# Fitting a helical minibinder to a TetR-like domain

A protein surface that mixes oily side chains with amides and acids poses a problem of chemical matching. A binder must displace water to settle there, so each group it buries needs a suitable neighbor. Such a site, built mostly from helices with loops alongside, lies on the TetR-like C-terminal domain-containing protein from Alphaproteobacteria.

Target sequence: MRNDAFLRAATSPNFAPRTNGPLRTDLTWMMGKLRTALNETAWGQIAPQVVAAAATDDQARAVIEGFMKDRIAGMEEVFAAARDRGELRDDAPVRQLIEMAIAVPYFRRLIAGLPLDQEWLRNHVDLICRLATTPSERD

Starting minibinder, 78 residues: SVSVRVVAEEVLEEAEDEGISEEDYLEVFREEYEEFLKEREEIEKEKDPEIRERKINLKLIIKMLRALNKAKEAKRAA

Computed backbone of the complex, before any changes:
Amino acid sequence: MRNDAFLRAATSPNFAPRTNGPLRTDLTWMMGKLRTALNETAWGQIAPQVVAAAATDDQARAVIEGFMKDRIAGMEEVFAAARDRGELRDDAPVRQLIEMAIAVPYFRRLIAGLPLDQEWLRNHVDLICRLATTPSERD
Amino acid sequence: SVSVRVVAEEVLEEAEDEGISEEDYLEVFREEYEEFLKEREEIEKEKDPEIRERKINLKLIIKMLRALNKAKEAKRAA
């Protein structure tokens, strides 16, 4: 094994978490990996076919569920570390924020046919961060 | 269209990132491949060769991805 493991992880389509903080930096890195997977790997091209097959093929469904489970788990580590650092508002709806963070890029790229460029990615991360850290105004 | 070979390369790369050697992945995949061969017999009844080839390739890809998930689960349990 070589000392280039960080470079391999940064360019790999897998969803290994970055938890060093702050939350914005970690999310930017994670969403960048998701963008790469959807735009630059075979997964982004084959995913619609596997999803379609999942409607009638339990093996295809299990594949999708496993991939999503991995992505959710990585994001849970990112948010848990942010909470440990005191970065989250007390009532941050972490699971919903994770689902939003993952689901919108998939919807945008695979259903809406819209690009996942760097400016969109930055705005996406900004919105998630504001929802995770901005106190409620109901008081 | 996405080739089976490109998917296989990406699967092996992801397995390596998770600490799963090519040899260990292929051992898990061997069982999936045997199942693929049995399922391919029904797909071969498809008369349109373009549709037949797409169905065969997709099924094989699903088996490769399933083997990856199984290998990752086995690694995490160890």
């Amino acid at each position: 094994m070589r000392n280039d493991a960080f470079l391999r992880a940064a360019t790999s389509p897998n969803f290994a978490p970055r938890t060093n903080g702050p939350l914005r930096t970690d999310l930017t890195w994670m969403m960048g990996k998701l963008r790469t997977a959807l735009n630059e790997t075979a997964w982004g091209q084959i995913a619609p076919q596997v999803v379609a097959a999942a409607a009638t093929d339990d093996q295809a469904r299990a594949v999708i569920e496993g991939f999503m489970k991995d992505r959710i788990a990585g994001m849970e580590e990112v948010f848990a570390a942010a909470r440990d650092r005191g970065e989250l508002r007390d009532d941050a709806p972490v699971r919903q924020l994770i689902e939003m963070a993952i689901a919108v890029p998939y919807f945008r790229r695979l259903i809406a046919g819209l690009p996942l460029d760097q400016e969109w990615l930055r705005n996406h991360v900004d919105l998630i961060c504001r929802l995770a850290t901005t106190p409620s105004e109901r008081d | 269209s996405v080739s089976v070979r490109v998917v296989a390369e990406e699967v092996l790369e992801e397995a390596e990132d998770e600490g799963i050697s090519e040899e260990d992945y292929l051992e898990v995949f061997r069982e999936e491949y045997e199942e693929f061969l049995k399922e391919r017999e029904e797909i071969e009844k498809e008369k349109d060769p373009e549709i037949r080839e797409r169905k065969i390739n997709l099924k094989l890809i699903i088996k490769m991805l399933r083997a990856l998930n199984k290998a990752k689960e086995a690694k995490r349990a160890a």

All complexes here are modeled, and all binding outcomes are predicted from them rather than measured. Each variant is made from the running best, initially the starting design, and compared with it. Substitutions are always in the binder.

## Variant 1: E14F + L65A

In the binder's first helix, E14 rests against target N14, close to the like charge of target D70. In its third helix, L65 contacts target V63 and F67. With E14F + L65A installed, the design is predicted to be a superior binder, and it becomes the running best.

The pose shifts: F14 meets target P13 and W43, A65 meets target W43 and V63, and binder V6 and V7 reach target A42. Binder E10 adds a hydrogen bond to the backbone of target W43. Relief of charge repulsion may help, as may a closer fit, but neither substitution can be credited alone.

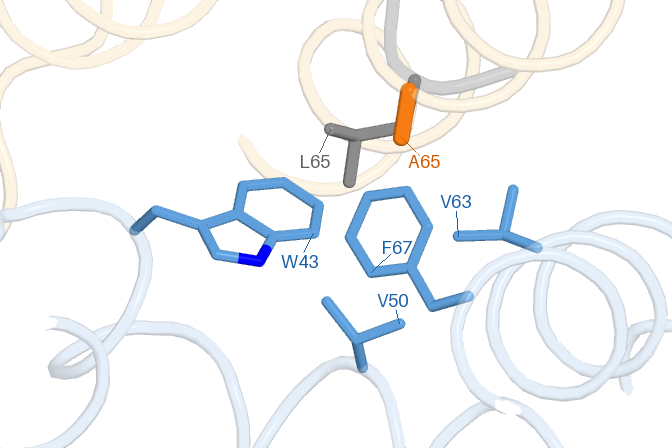
L65A is shown with the old side chain in gray, the new one in orange, and target W43, V50, V63 and F67 in blue. Here and below, any dashes link polar atoms that lie close in one sampled model; the description keeps to bonds found in a majority of the models.

## Variant 2: E10F + I62K

Binder E10, in helix 1, hydrogen bonds to the target backbone at A42 and W43, while I62, in helix 3, lies against target Q59 and A60. The E10F + I62K variant loses a great deal of predicted affinity and is dropped.

No reliable bound arrangement emerges, so its contacts are unknown. Phenylalanine's side chain cannot replace those hydrogen bonds, and lysine may bury a charge; either could be responsible.

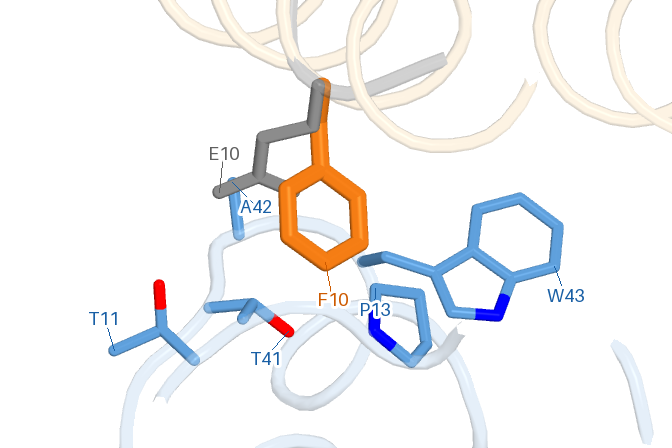
E10F is laid onto the earlier design's pose beside target P13, T41, A42 and W43.

## Variant 3: D17E + K63D

Binder D17, in helix 1, touches target N14, and K63, in helix 3, hydrogen bonds to target Q59. Relative to the running best, D17E + K63D seems in the model to disfavor complex formation, and is set aside.

E17 only grazes target A9 and N14, and D63 scarcely reaches target Q59. Binder R66 gains target V63, but F14 loses target W43. The missing hydrogen bond and the looser loop contact are both plausible causes.

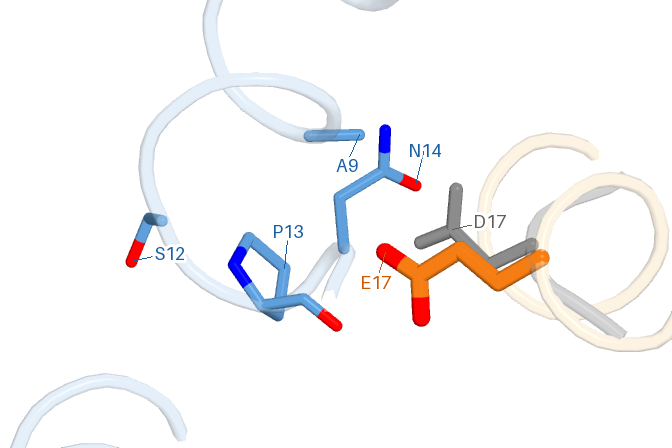
D17E appears with target A9, S12, P13 and N14.

## Variant 4: L58Q

Binder L58, in helix 3, sits against target I46 and Q49. My read on the prediction for L58Q is probably a large loss in affinity, so leucine stays.

The model finds no convincing placement for this variant. Glutamine is close to leucine in size but polar, which suggests that burying an amide beside target I46 is costly.

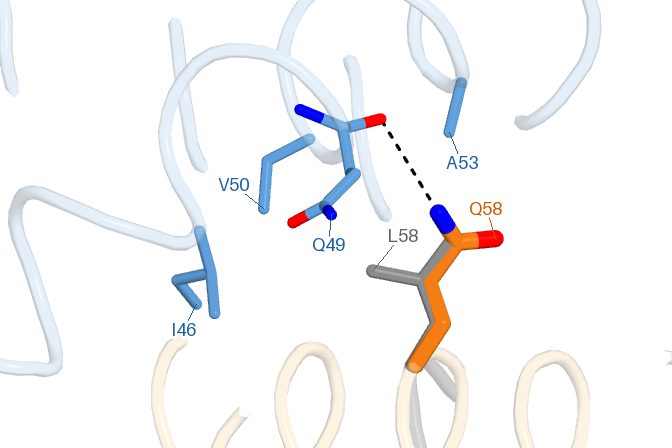
L58Q is shown near target I46, Q49, V50 and A53.

## Variant 5: R66A

Binder R66, in helix 3, leans on target Q59. Were the binder to take on R66A, the expected result would be improved binding. This variant becomes the running best.

A66 still contacts target Q59, and in a shifted pose binder E32, from helix 2, hydrogen bonds to that glutamine. Removing the long arginine may make room for this arrangement.

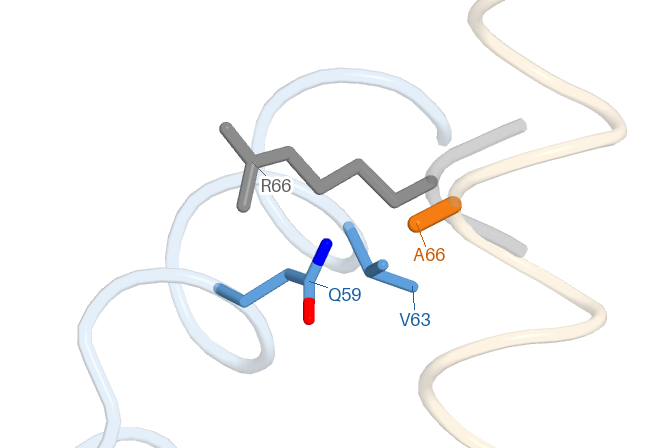
R66A appears beside target Q59 and V63.

## Variant 6: I61F

Binder I61, in helix 3, nestles against target W43 and I46. With I61F installed, the design is predicted to be an inferior binder, and isoleucine is retained.

F61 keeps those partners and adds target V50 and F67, yet binder V2 loses target I46, and binder V6 and V7 leave target A42. The larger ring may wedge helix 1 away, so that extra local contact carries a price elsewhere.

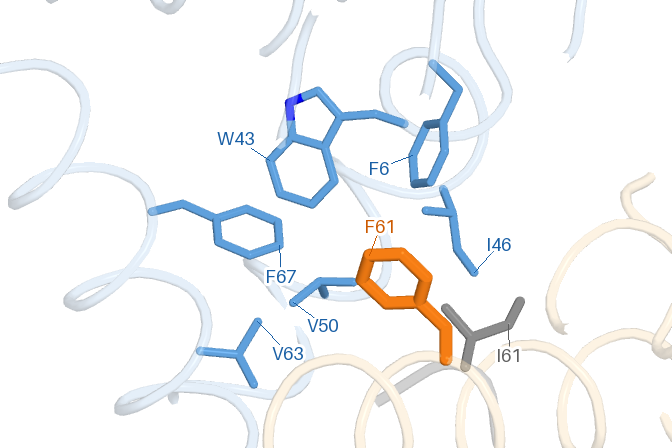
I61F is shown among target W43, I46, V50, V63 and F67.

## Variant 7: L58M + A65G

In the running best, binder L58 contacts target Q49, and A65 contacts target W43 and V63. The L58M + A65G variant suffers a large loss of computed affinity and is discarded.

The pose moves, with M58 reaching target I46, Q49 and V50 while G65 hardly meets alanine's former partners. Glycine removes a methyl group and tends to destabilize helices, although methionine may share the blame.

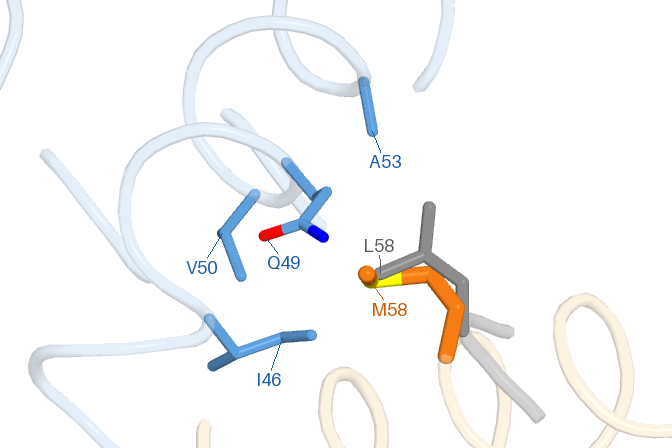
L58M appears with target I46, Q49, V50 and A53.

## Variant 8: N69F

Binder N69, in helix 3, lies against target F67. Relative to the running best, N69F is predicted to favor complex formation, and it is carried forward.

F69 spreads across target V63, G66 and F67. Glycine leaves an open spot on a helix, which a flat, nonpolar ring probably covers well. Binder L58 also regains target I46. The gains apparently outweigh the losses, which include binder F14's contact with target W43 and binder R76's salt bridge to target D70.

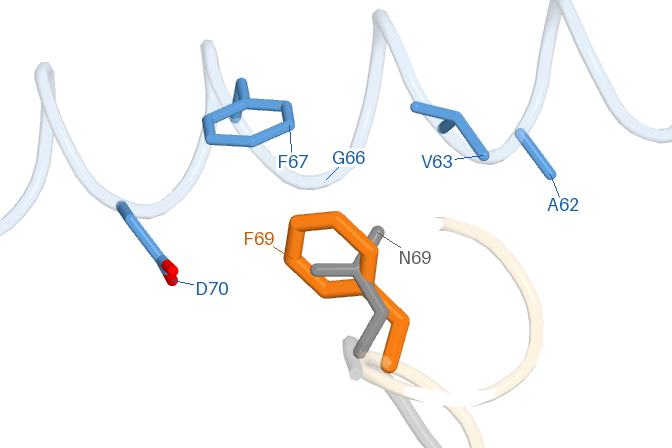
N69F is shown facing target V63, G66, F67 and D70.

## Variant 9: L58Q

Binder L58 now contacts target I46, Q49 and V50. In this background, I read L58Q as a probable large loss in modeled affinity, and the running best stands.

Q58 touches target A53 instead, the pose shifts, and binder V2, V6 and V7 lose contacts. As in variant 4, an amide seems a poor replacement for leucine's hydrocarbon.

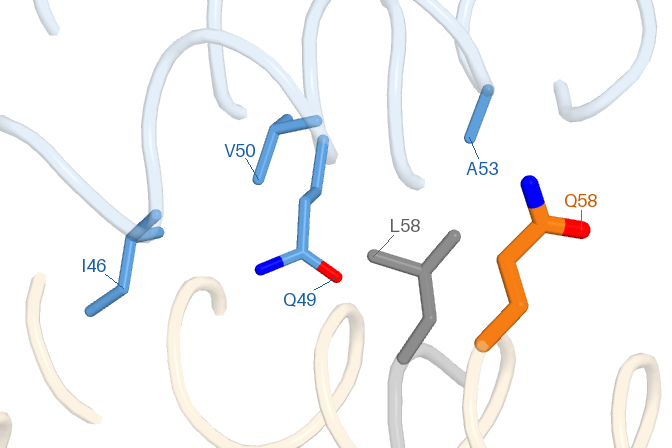
L58Q appears alongside target I46, Q49, V50 and A53.

## Variant 10: F69A

Binder F69 covers target V63, G66 and F67. Were the binder to take on F69A, the predicted result would be weaker binding, so phenylalanine stays.

A69 makes no lasting contact, and binder L58 loses target I46. Being nonpolar is apparently insufficient here without the size to reach the target.

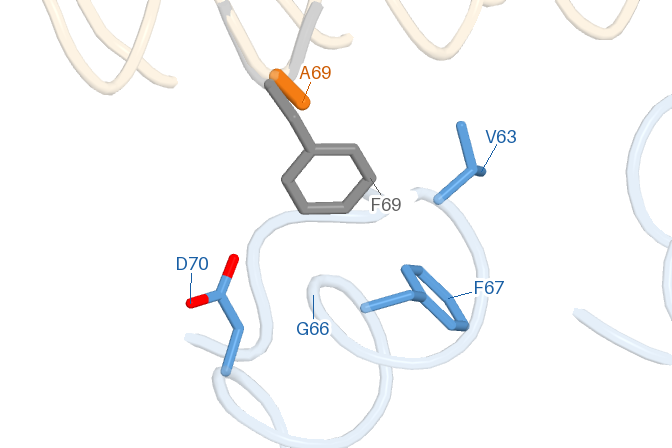
F69A is shown opposite target V63, G66, F67 and D70.

## Variant 11: E9D

Binder E9, in helix 1, has no consistent partner on the target. With E9D installed, the design is expected to be a roughly equivalent binder, and the running best is unchanged.

D9 finds no partner either. Shortening a side chain outside the interface while keeping its charge probably disturbs little.

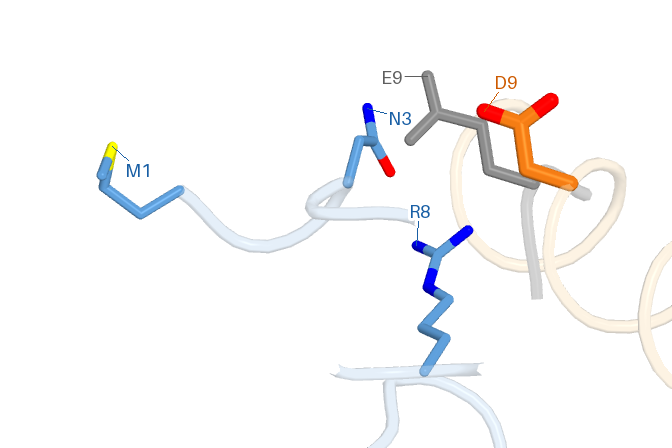
E9D appears with target M1, N3 and R8.

## Variant 12: A66R + F69H

Binder A66 brushes target Q59 and V63, while F69 rests on target V63, G66 and F67. The A66R + F69H variant loses much of its predicted affinity and is not kept.

R66 contacts target Q59, but binder E32 loses its hydrogen bond to that residue and binder K63 its packing there. H69 holds no stable contact. Neighboring parts of the interface seem to suffer together, though this variant cannot apportion the cost.

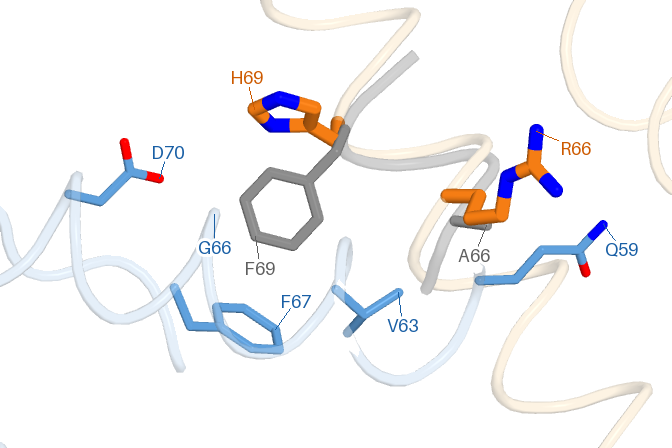
A66R + F69H is shown with target Q59, V63, G66, F67 and D70.

## Variant 13: L58Y

Binder L58 fits against target I46, Q49 and V50. Relative to the running best, L58Y is computed to strongly disfavor complex formation, so leucine remains.

Y58 skims those residues and target A53, D57 and A60 without seating firmly. Although binder I62 gains target V50, the rigid, hydroxyl-tipped ring probably fits poorly in leucine's space.

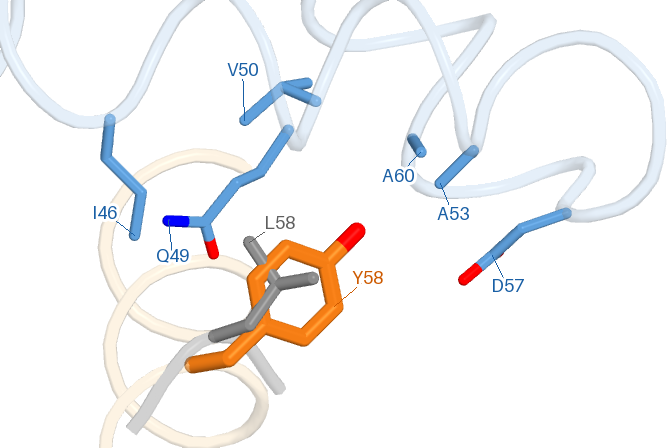
L58Y appears among target I46, Q49, V50, A53, D57 and A60.

## Variant 14: E9L + E13G

In helix 1, binder E9 has no regular target contact, and E13 only brushes target R8. My read on the model for E9L + E13G is probably no real difference in affinity, and neither substitution is adopted.

Neither L9 nor G13 engages the target steadily, which suggests that these positions contribute little to recognition.

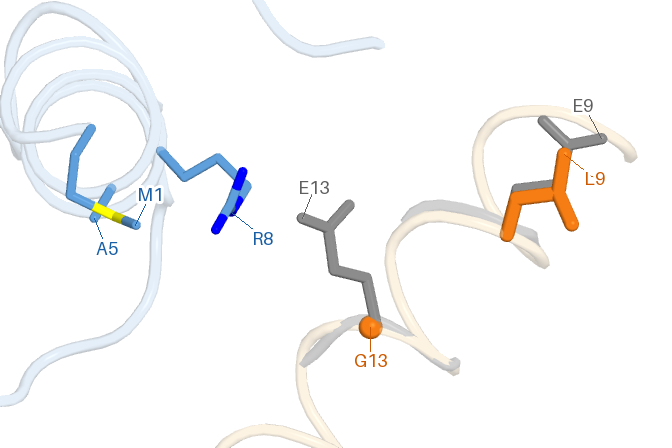
E9L + E13G is shown with target M1, A5 and R8.

## Variant 15: F69H

Binder F69, lying over target V63, G66 and F67, now changes to histidine alone. Were the binder to take on F69H, the modeled result would be weaker binding, so the running best holds.

H69 merely grazes target G66; its smaller, more polar ring seems less suited to this patch. The loss is milder than in variant 12, implying that A66R carries its own cost there.

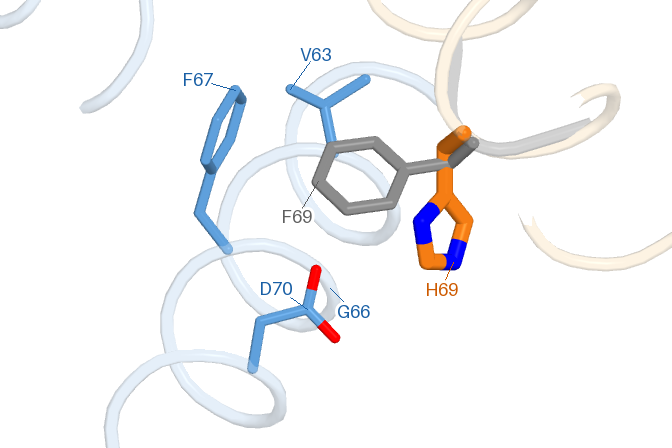
F69H appears beside target V63, G66, F67 and D70.

## Variant 16: I51E + A65Y

In helix 3, binder I51 makes no persistent target contact, while A65 touches target W43 and V63. With I51E + A65Y installed, the design is predicted to be a superior binder and becomes the running best.

Y65 keeps alanine's partners and adds target F67, while E51 stays out of contact. Binder R54 gains a hydrogen bond to target Q49, although V6 and V7 leave target A42 and E10 loses its bond to target W43. Aromatic packing is a plausible explanation, but an indirect contribution from I51E cannot be excluded.

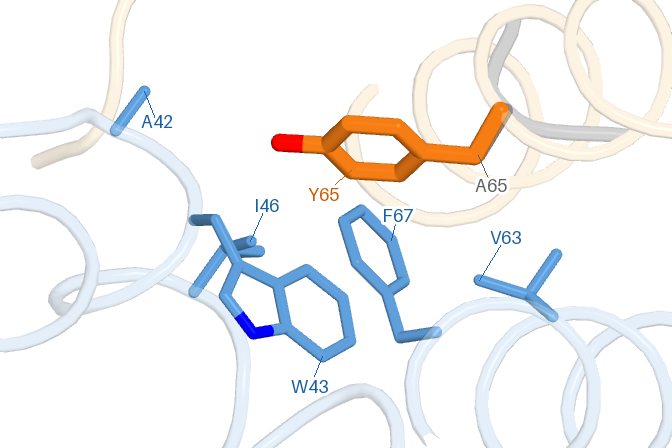
A65Y is shown among target A42, W43, I46, V63 and F67.

## The final design: E14F + I51E + L65Y + R66A + N69F

Variant 16 is the overall best, with a confidently modeled interface and far better predicted binding than the starting design.

Final sequence: SVSVRVVAEEVLEFAEDEGISEEDYLEVFREEYEEFLKEREEIEKEKDPEERERKINLKLIIKMYAALFKAKEAKRAA

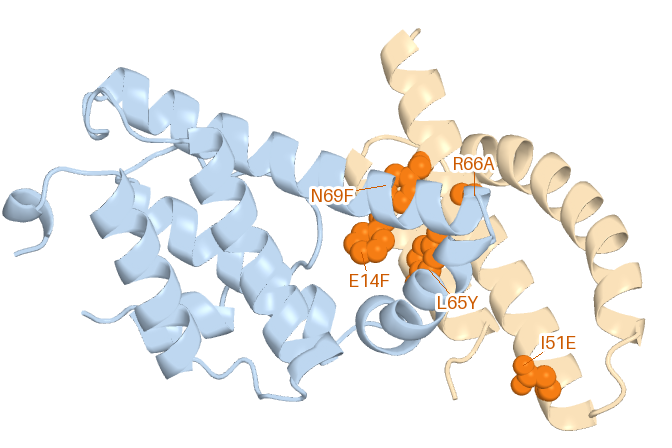
The final complex shows the target in pale blue and the binder in pale orange, with side chains that differ from the start as orange spheres.

## What this target wants from a binder

The predictions favor a hydrophobic face on binder helix 3, with each side chain sized to its spot. Leucine suits position 58, against target I46 and Q49, and isoleucine suits position 61, against target I46. Phenylalanine at 69 covers target V63, G66 and F67, while a small residue at 66 appears to leave room around target Q59. Binder Y65, I62 and helix 1's F14 extend the packing, though each is tested only alongside another substitution.

Around this core, the favored model keeps polar partners. Binder E10 hydrogen bonds to the backbone of target A42, D17 to target N14, R54 to target Q49, and E32 and K63 to target Q59. Binder K59 and K72 form salt bridges with target D57 and D70, respectively. Binder positions 9 and 13 appear tolerant.

The predictions argue against glutamine or tyrosine at 58, phenylalanine at 61, arginine at 66, and small or polar residues at 69. Paired substitutions also counsel caution about glycine at 65, a charge at 62, and removing the hydrogen bonds at 10 and 63. Added bulk seems favored only where the target has room for it.